User: The target is the Photorhabdus protein listed as "Photorhabdus luminescens subsp. laumondii TTO1 complete genome segment 17/17".

Target sequence, possibly a single domain: MINEQDIYERIKQVLANAPRNQYTAELHLQMIKYADELKNITAKDFCEGVGLTQSFGTEFSKMRNLTQRLKTAGLNTDLL

Starting nanobody, numbered sequentially rather than by an antibody scheme: QVQLVESGGGLVRPGGSLRLSCAASGSNYIILEYGWYRQAPGKQRELVARIFNIDDPDYADSVKGRFTISRDNAKNAVYLQMNSLKPEDTAVYYCNADANLDGEDQYWGQGTQVTVSS

This is the structural model for those sequences.
Amino acid sequence: MINEQDIYERIKQVLANAPRNQYTAELHLQMIKYADELKNITAKDFCEGVGLTQSFGTEFSKMRNLTQRLKTAGLNTDLL
Amino acid sequence: QVQLVESGGGLVRPGGSLRLSCAASGSNYIILEYGWYRQAPGKQRELVARIFNIDDPDYADSVKGRFTISRDNAKNAVYLQMNSLKPEDTAVYYCNADANLDGEDQYWGQGTQVTVSS
């Protein structure tokens, strides 16, 4: 069972290796990947945990809201 | 709020070198991209160099091969090594930090003067 701090560290590492032209796309994919595990945290706490400005908080909320419909359409978040 | 402080400017003869430094403070979040910009009197501010991660700097054509940008994430600092300086490099040099790539979380230093003259 992965905890929130471990999730944040995994996301930080992925983002540190993302090229500039893929950074936002990779961030969105990570938000989707962990949306279920992070369902009870605020956007504020997510941004603080990963080390992002609060301007990314809206993106976190949007990606979390999209995730259930994407999974219903066939997305396997384990493969992200 | 991120605060940026530039240093290392000054007066140098053509062909000389200077190293600019910029230290970022007050950030609880990752600075994604640093840049150096310059503005000569009566001209628009122009990009000189920017660095996102450790391996893909972008340079203005006018400085390629002469200037090198680097960053030290442990110190929250960015540097500009300026070699083979020319009179047209005379400008105020500004450090820029971008935390969002979207323009909403950009920060600017107050600038440091570089003068290349005989």

Model: All structures and effects on binding described here are computed predictions, not measurements.

User: What does Y29R/L32M do in the binder's CDR1?

Model: Predicted binding is sharply reduced. In the starting design, Tyr29 lies against the target's Gly51, Leu52 and Thr53, and Leu32 against its Tyr23. The variant cannot be placed reliably on the target, so neither substitution can be singled out. The starting design remains the current lead.

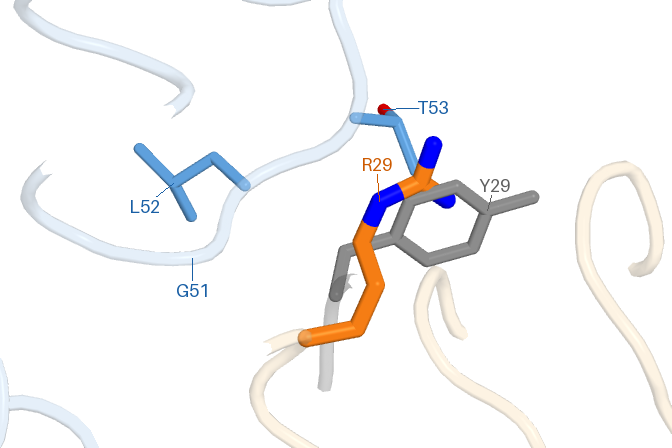
Y29R beside target Gly51, Leu52 and Thr53, with the old side chain gray, the new one orange and target residues blue. Throughout, dashed lines are the polar contacts of just the one model drawn; the description keeps to bonds found in a majority of the models.

User: What about D56P/N100G, in CDR2 and CDR3?

Model: This pair is predicted to stabilize the complex and becomes the current lead. Asn100 hydrogen-bonds to target Ser55 and rests on Phe56, whereas Gly100 only grazes Phe56. The binder's Leu101 shifts from target Arg20 to Phe56, and its Ile30 gains target Val50. Glycine may let CDR3 settle differently, but proline could also help by stiffening CDR2, although binder position 56 makes no lasting contact either way.

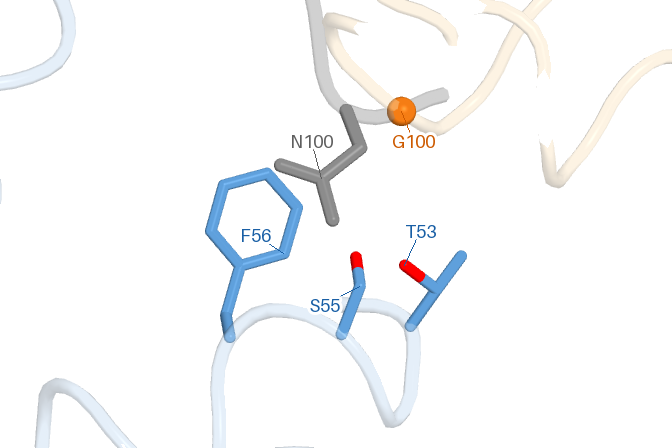
N100G with target Thr53, Ser55 and Phe56.

User: How does L32Y/D55I compare with that lead?

Model: It is expected to reduce affinity greatly and is dropped. In the lead, Leu32 meets target Tyr23, while Asp55 in CDR2 sits against target Pro19 and hydrogen-bonds to the Arg20 backbone. No dependable binding arrangement emerges for the variant. Tyrosine may be too bulky, and isoleucine's side chain cannot make that hydrogen bond, so either could be responsible.

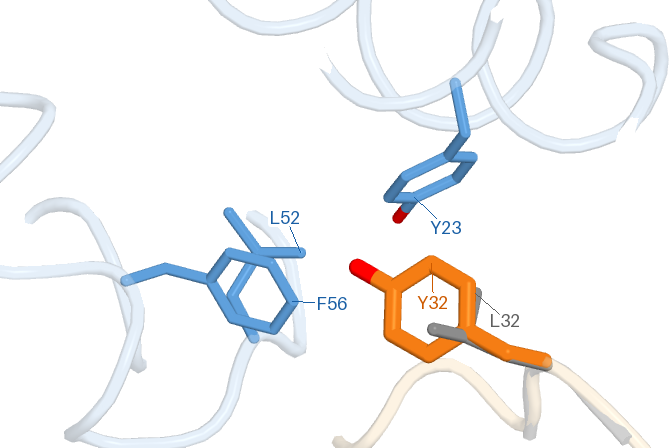
L32Y laid onto the earlier design's pose, with target Tyr23, Leu52 and Phe56.

User: And N28S/L32V, both in CDR1?

Model: Predicted binding is essentially unchanged, so the lead stays. Ser28 brushes target Gly51 just as asparagine does, and Val32 keeps the contact with target Tyr23. A smaller aliphatic side chain seems sufficient against that ring.

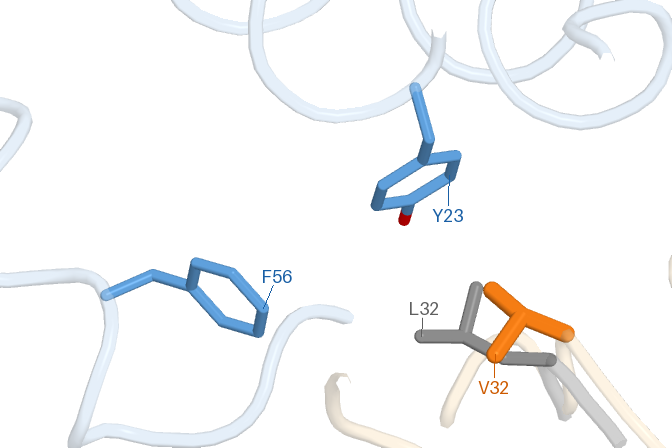
L32V with target Tyr23 and Phe56.

User: What happens with F52H in CDR2?

Model: It is predicted to destabilize the complex and is not kept. Phe52 spans the target's Pro19, Arg20 and Tyr23, but histidine reaches only the first two. The binder's Ile30 also loses its packing against target Val50 and Gly51, and its Asn53 loses a hydrogen bond to the target's Leu15 backbone. The smaller, more polar ring probably covers this patch less well.

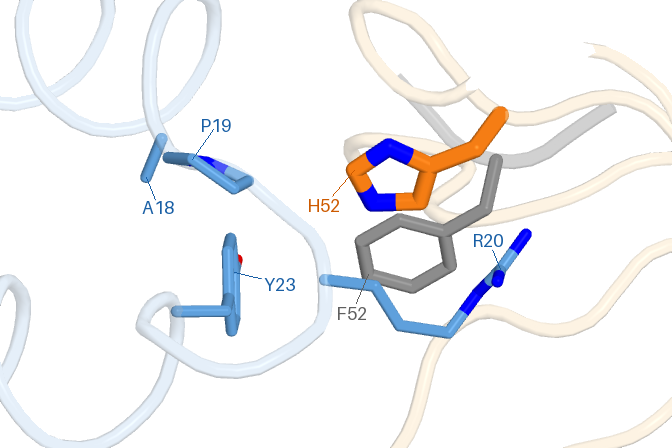
F52H with target Ala18, Pro19, Arg20 and Tyr23.

User: And F52I at the same position?

Model: Predicted binding is reduced, so Phe52 stays. Isoleucine retains only target Arg20. Around it, the salt bridge to Arg20 passes from the binder's Glu33 to its Asp102, and binder Ile54 gains target Ala18 and Pro19 as Asp55 leaves that proline. Hydrophobicity alone apparently cannot replace a broad, flat ring.

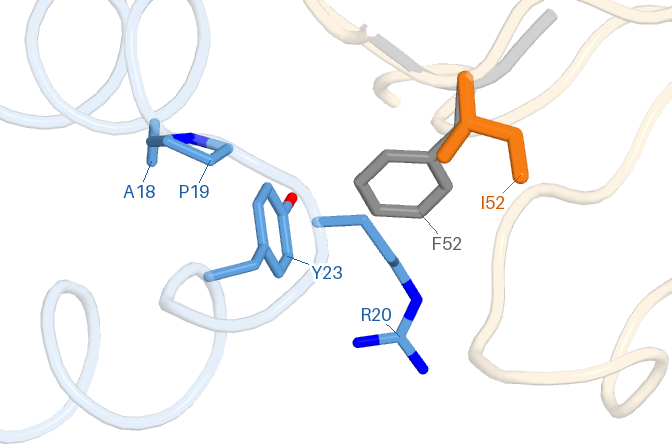
F52I with target Ala18, Pro19, Arg20 and Tyr23.

User: What comes of Y29Q/D105H, in CDR1 and CDR3?

Model: Expected affinity is about the same, and the lead is retained. Gln29 only skims target Gly51 and Thr53, where tyrosine lies against Leu52 and Thr53. His105 still touches target Thr53 but lacks aspartate's hydrogen bond. New hydrogen bonds may compensate, from binder Asn28 to the target's Glu48 backbone and from binder Asp102 to target Ser55.

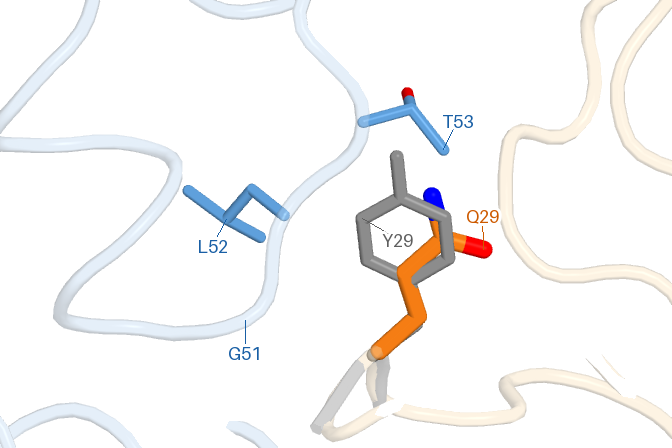
Y29Q with target Gly51, Leu52 and Thr53.

User: What does I54K do in CDR2?

Model: It is expected to enhance affinity, and it joins D56P/N100G in the current lead. Both side chains rest against target Asn17, and binder Leu101 loses its contact with target Phe56, so the contacts do not explain the gain. Possibly lysine suits this polar neighbor better, offering a charged tip while its carbon chain preserves the packing.

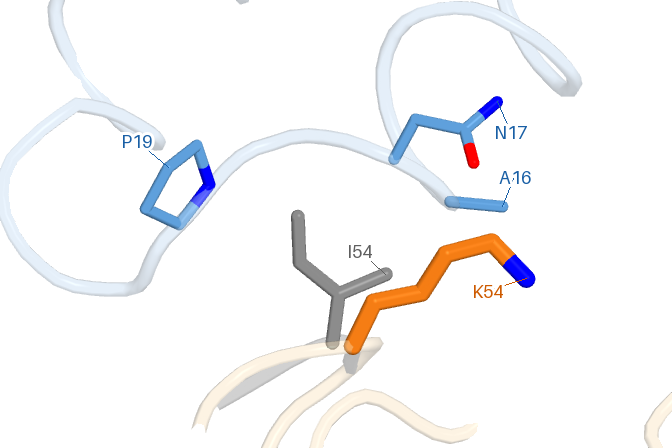
I54K with target Ala16, Asn17 and Pro19.

User: How does G100F/L101P fare in CDR3?

Model: The pair is predicted to destabilize the complex severely and is discarded. Phe100 reaches target Leu52, Thr53 and Phe56, much more than glycine does, and Pro101 keeps leucine's contact with target Tyr23. However, target Thr53 loses its packing with binder Tyr29 and its hydrogen bond with binder Asp105. The added bulk, the rigid proline or both may distort the loop.

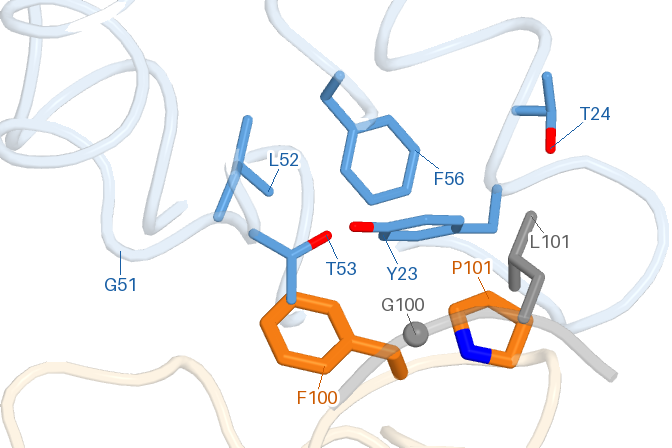
G100F/L101P with target Tyr23, Thr24, Gly51, Leu52, Thr53 and Phe56.

User: What about D55L in CDR2?

Model: Predicted binding is greatly reduced, so Asp55 stays. Leucine still meets target Pro19 but cannot hydrogen-bond to the Arg20 backbone. Nearby, binder Phe52 loses target Pro19, and binder Asn53 loses its bond to the target's Ala18 backbone. Aspartate likely anchors CDR2 on this target loop, which also fits the round containing D55I.

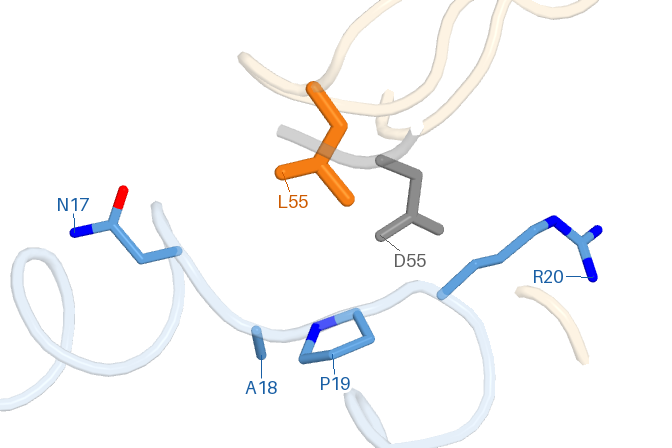
D55L with target Asn17, Ala18, Pro19 and Arg20.

User: And Q106E in CDR3?

Model: It leaves predicted binding about where it is, and the lead does not change. Neither glutamine nor glutamate makes a consistent contact with the target, so the added charge presumably has little to act on.

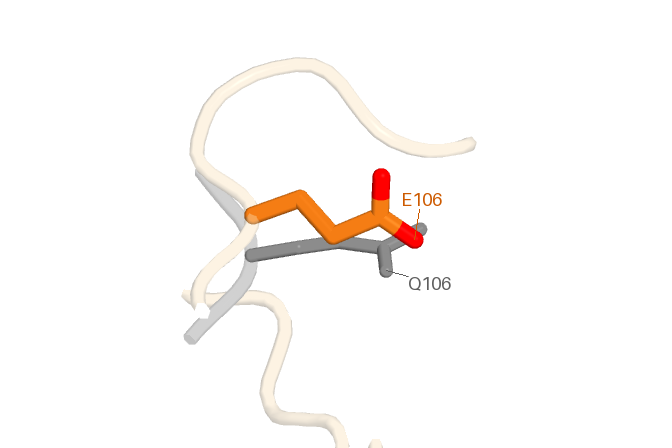
Q106E, with no target residue close enough to draw.

User: What is the effect of F52S?

Model: Expected affinity is reduced drastically, and the lead keeps Phe52. The serine variant has no trustworthy placement on the target. A small hydroxyl side chain probably leaves target Pro19, Arg20 and Tyr23 uncovered, whereas histidine and isoleucine preserve part of that packing and cost less.

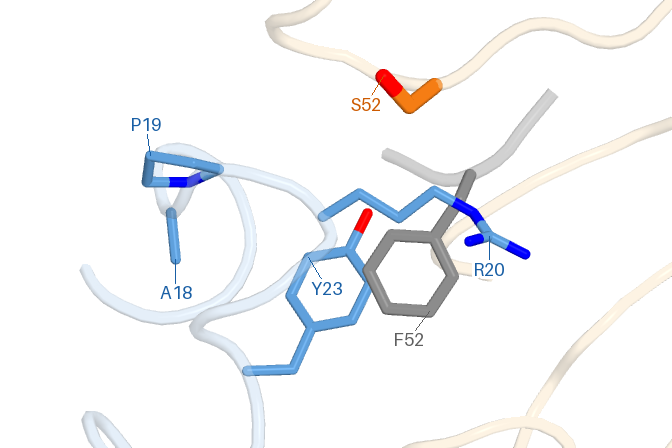
F52S with target Ala18, Pro19, Arg20 and Tyr23.

User: How about K54I/G100S?

Model: Predicted binding is reduced, and the pair is set aside. Ile54 touches target Asn17 as lysine does, Ser100 only brushes target Thr53, Ser55 and Phe56, and binder Ile30 loses target Lys12. Undoing the favorable I54K could account for the decline, so serine's own effect is uncertain.

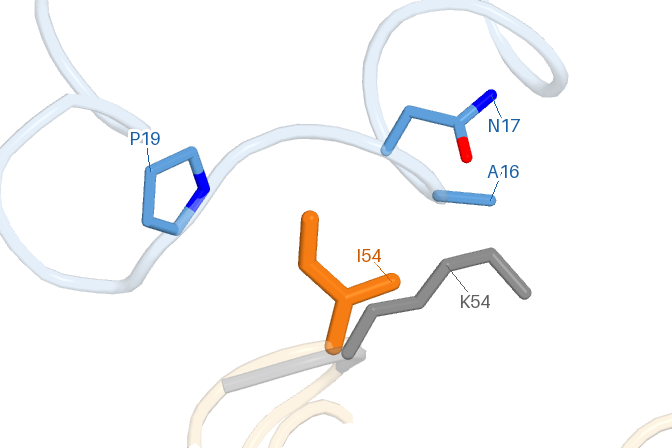
K54I with target Ala16, Asn17 and Pro19.

User: What does Y29T/Q106E give?

Model: Predicted binding is improved, and both substitutions enter the current lead. Thr29 keeps tyrosine's contact with target Thr53 but not Leu52, while Glu106 still has no stable partner on the target. Binder Glu104 gains a hydrogen bond to target Ser55, and binder Glu33 loses its salt bridge to target Arg20. Since Q106E alone makes little difference to the same lead, Y29T is the likelier cause, perhaps because a compact side chain fits this loop more easily.

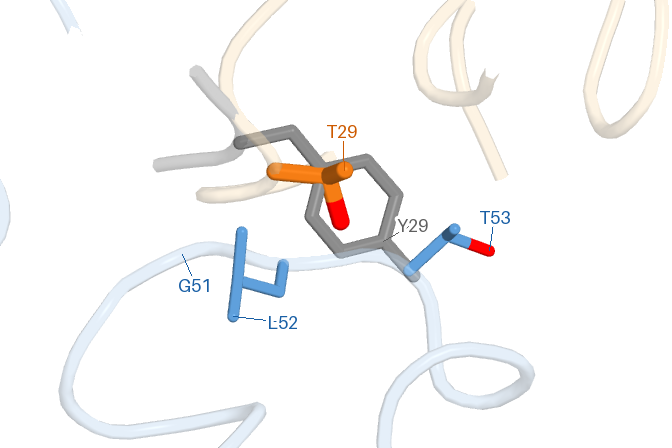
Y29T with target Gly51, Leu52 and Thr53.

User: And D102A in CDR3?

Model: This substitution is predicted to destabilize the complex and is not adopted. Asp102 forms a salt bridge with target Arg20, which alanine hardly reaches. Binder Glu33 regains its own bridge to that arginine, but this apparently does not make up for the loss.

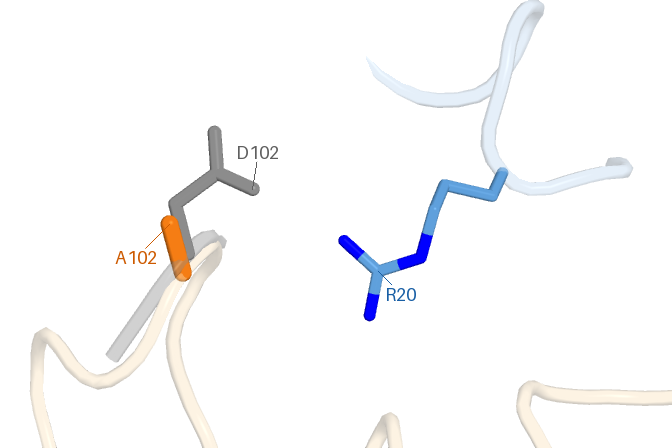
D102A with target Arg20.

User: What happens with N28Q/D105Y?

Model: The pair is expected to reduce affinity, so the lead stands. Gln28, like asparagine, only grazes target Gly51. Tyr105 lies against target Thr53 and Ser55 without aspartate's hydrogen bond to Thr53. The binder's Ile30, Asp102 and Glu104 also lose their respective links to target Lys12, Arg20 and Ser55. Histidine at 105 is tolerated alongside Y29Q without that hydrogen bond, so tyrosine's bulk may matter more, though this round does not isolate it.

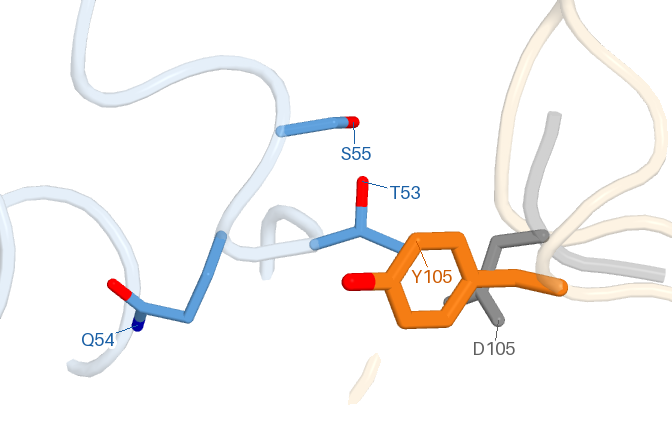
D105Y with target Thr53, Gln54 and Ser55.

User: What about A99H/E104D, both in CDR3?

Model: Predicted binding is reduced by a wide margin, and neither is kept. His99 presses against target Leu52 and Thr53, where alanine lightly touches Thr53 and Phe56. The shorter Asp104 loses glutamate's hydrogen bond to target Ser55. Despite new contacts elsewhere, binder Asp102 and Asp105 also lose their bonds to target Arg20 and Thr53. Either substitution may upset the polar contacts of CDR3.

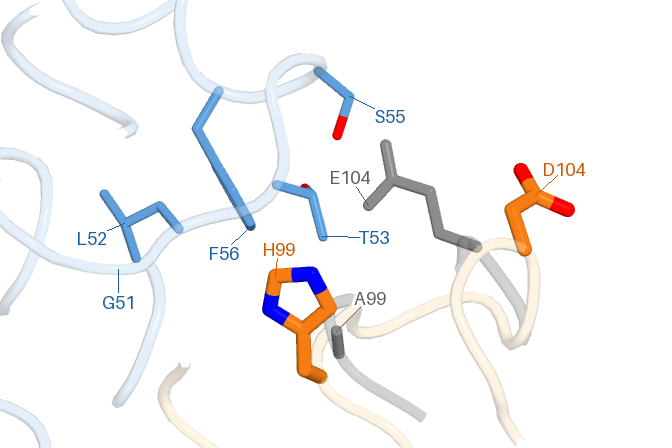
A99H/E104D with target Gly51, Leu52, Thr53, Ser55 and Phe56.

User: How does K54L/E104L turn out?

Model: The complex is predicted to be less stable, and the lead is retained. In this lead, Lys54 hydrogen-bonds to target Asn17 and Glu104 to target Ser55. Leucine can do neither: Leu54 skims target Ala16 and Asn17, and Leu104 makes no lasting contact. Target Arg20 also switches from binder Asp102 to Glu33. Losing either polar side chain could explain the result.

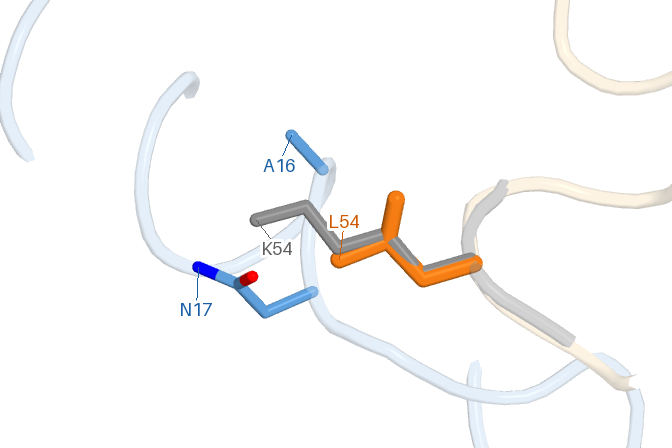
K54L with target Ala16 and Asn17.

User: And G100D?

Model: It is expected to reduce affinity strongly, so Gly100 stays. Aspartate sits against target Phe56, which glycine only brushes, putting a charge beside a nonpolar ring. Binder Glu104 loses its bond to target Ser55, and Glu33 again replaces Asp102 at target Arg20. Together with the other variants here, this suggests that the loop needs glycine's small size or flexibility.

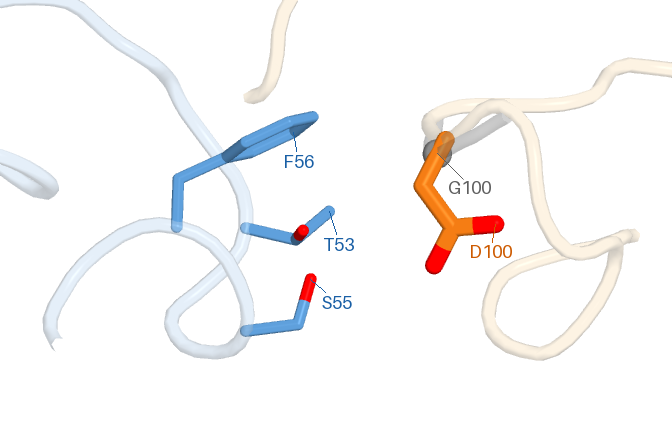
G100D with target Thr53, Ser55 and Phe56.

User: Which design is best overall?

Model: It is the current lead, carrying Y29T/I54K/D56P/N100G/Q106E. Its predicted binding is greatly improved over the start, and its interface is modelled with confidence.

Final sequence: QVQLVESGGGLVRPGGSLRLSCAASGSNTIILEYGWYRQAPGKQRELVARIFNKDPPDYADSVKGRFTISRDNAKNAVYLQMNSLKPEDTAVYYCNADAGLDGEDEYWGQGTQVTVSS

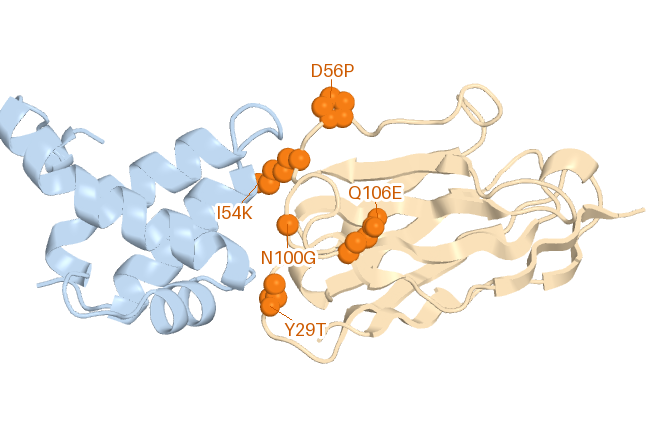
The whole final complex, with the target pale blue, the binder pale orange and side chains that differ from the start as orange spheres.

User: What does this target want from a binder?

Model: In CDR2, the predictions favor Phe52 across the target's Pro19, Arg20 and Tyr23, with polar side chains beside it. Asp55 bonds to the target's Arg20 backbone, Asn53 to its Leu15 and Ala18 backbone, and Lys54 to its Asn17.

In CDR1, they favor a compact Thr29 at target Thr53 and leucine or valine at position 32 against target Tyr23, while Ile30 pairs backbone to backbone with target Gly51.

In CDR3, they favor Gly100, a hydrophobic Leu101 against target Tyr23 and Phe56, and the acidic Asp102, Glu104 and Asp105 facing target Arg20, Ser55 and Thr53, respectively.

Single substitutions argue against shrinking the binder's Phe52, making Asp55 hydrophobic, removing the charge of Asp102 or putting an acid at 100. Bulky residues at 32, 99, 100 and 105 also look unfavorable, though that evidence comes only from paired substitutions.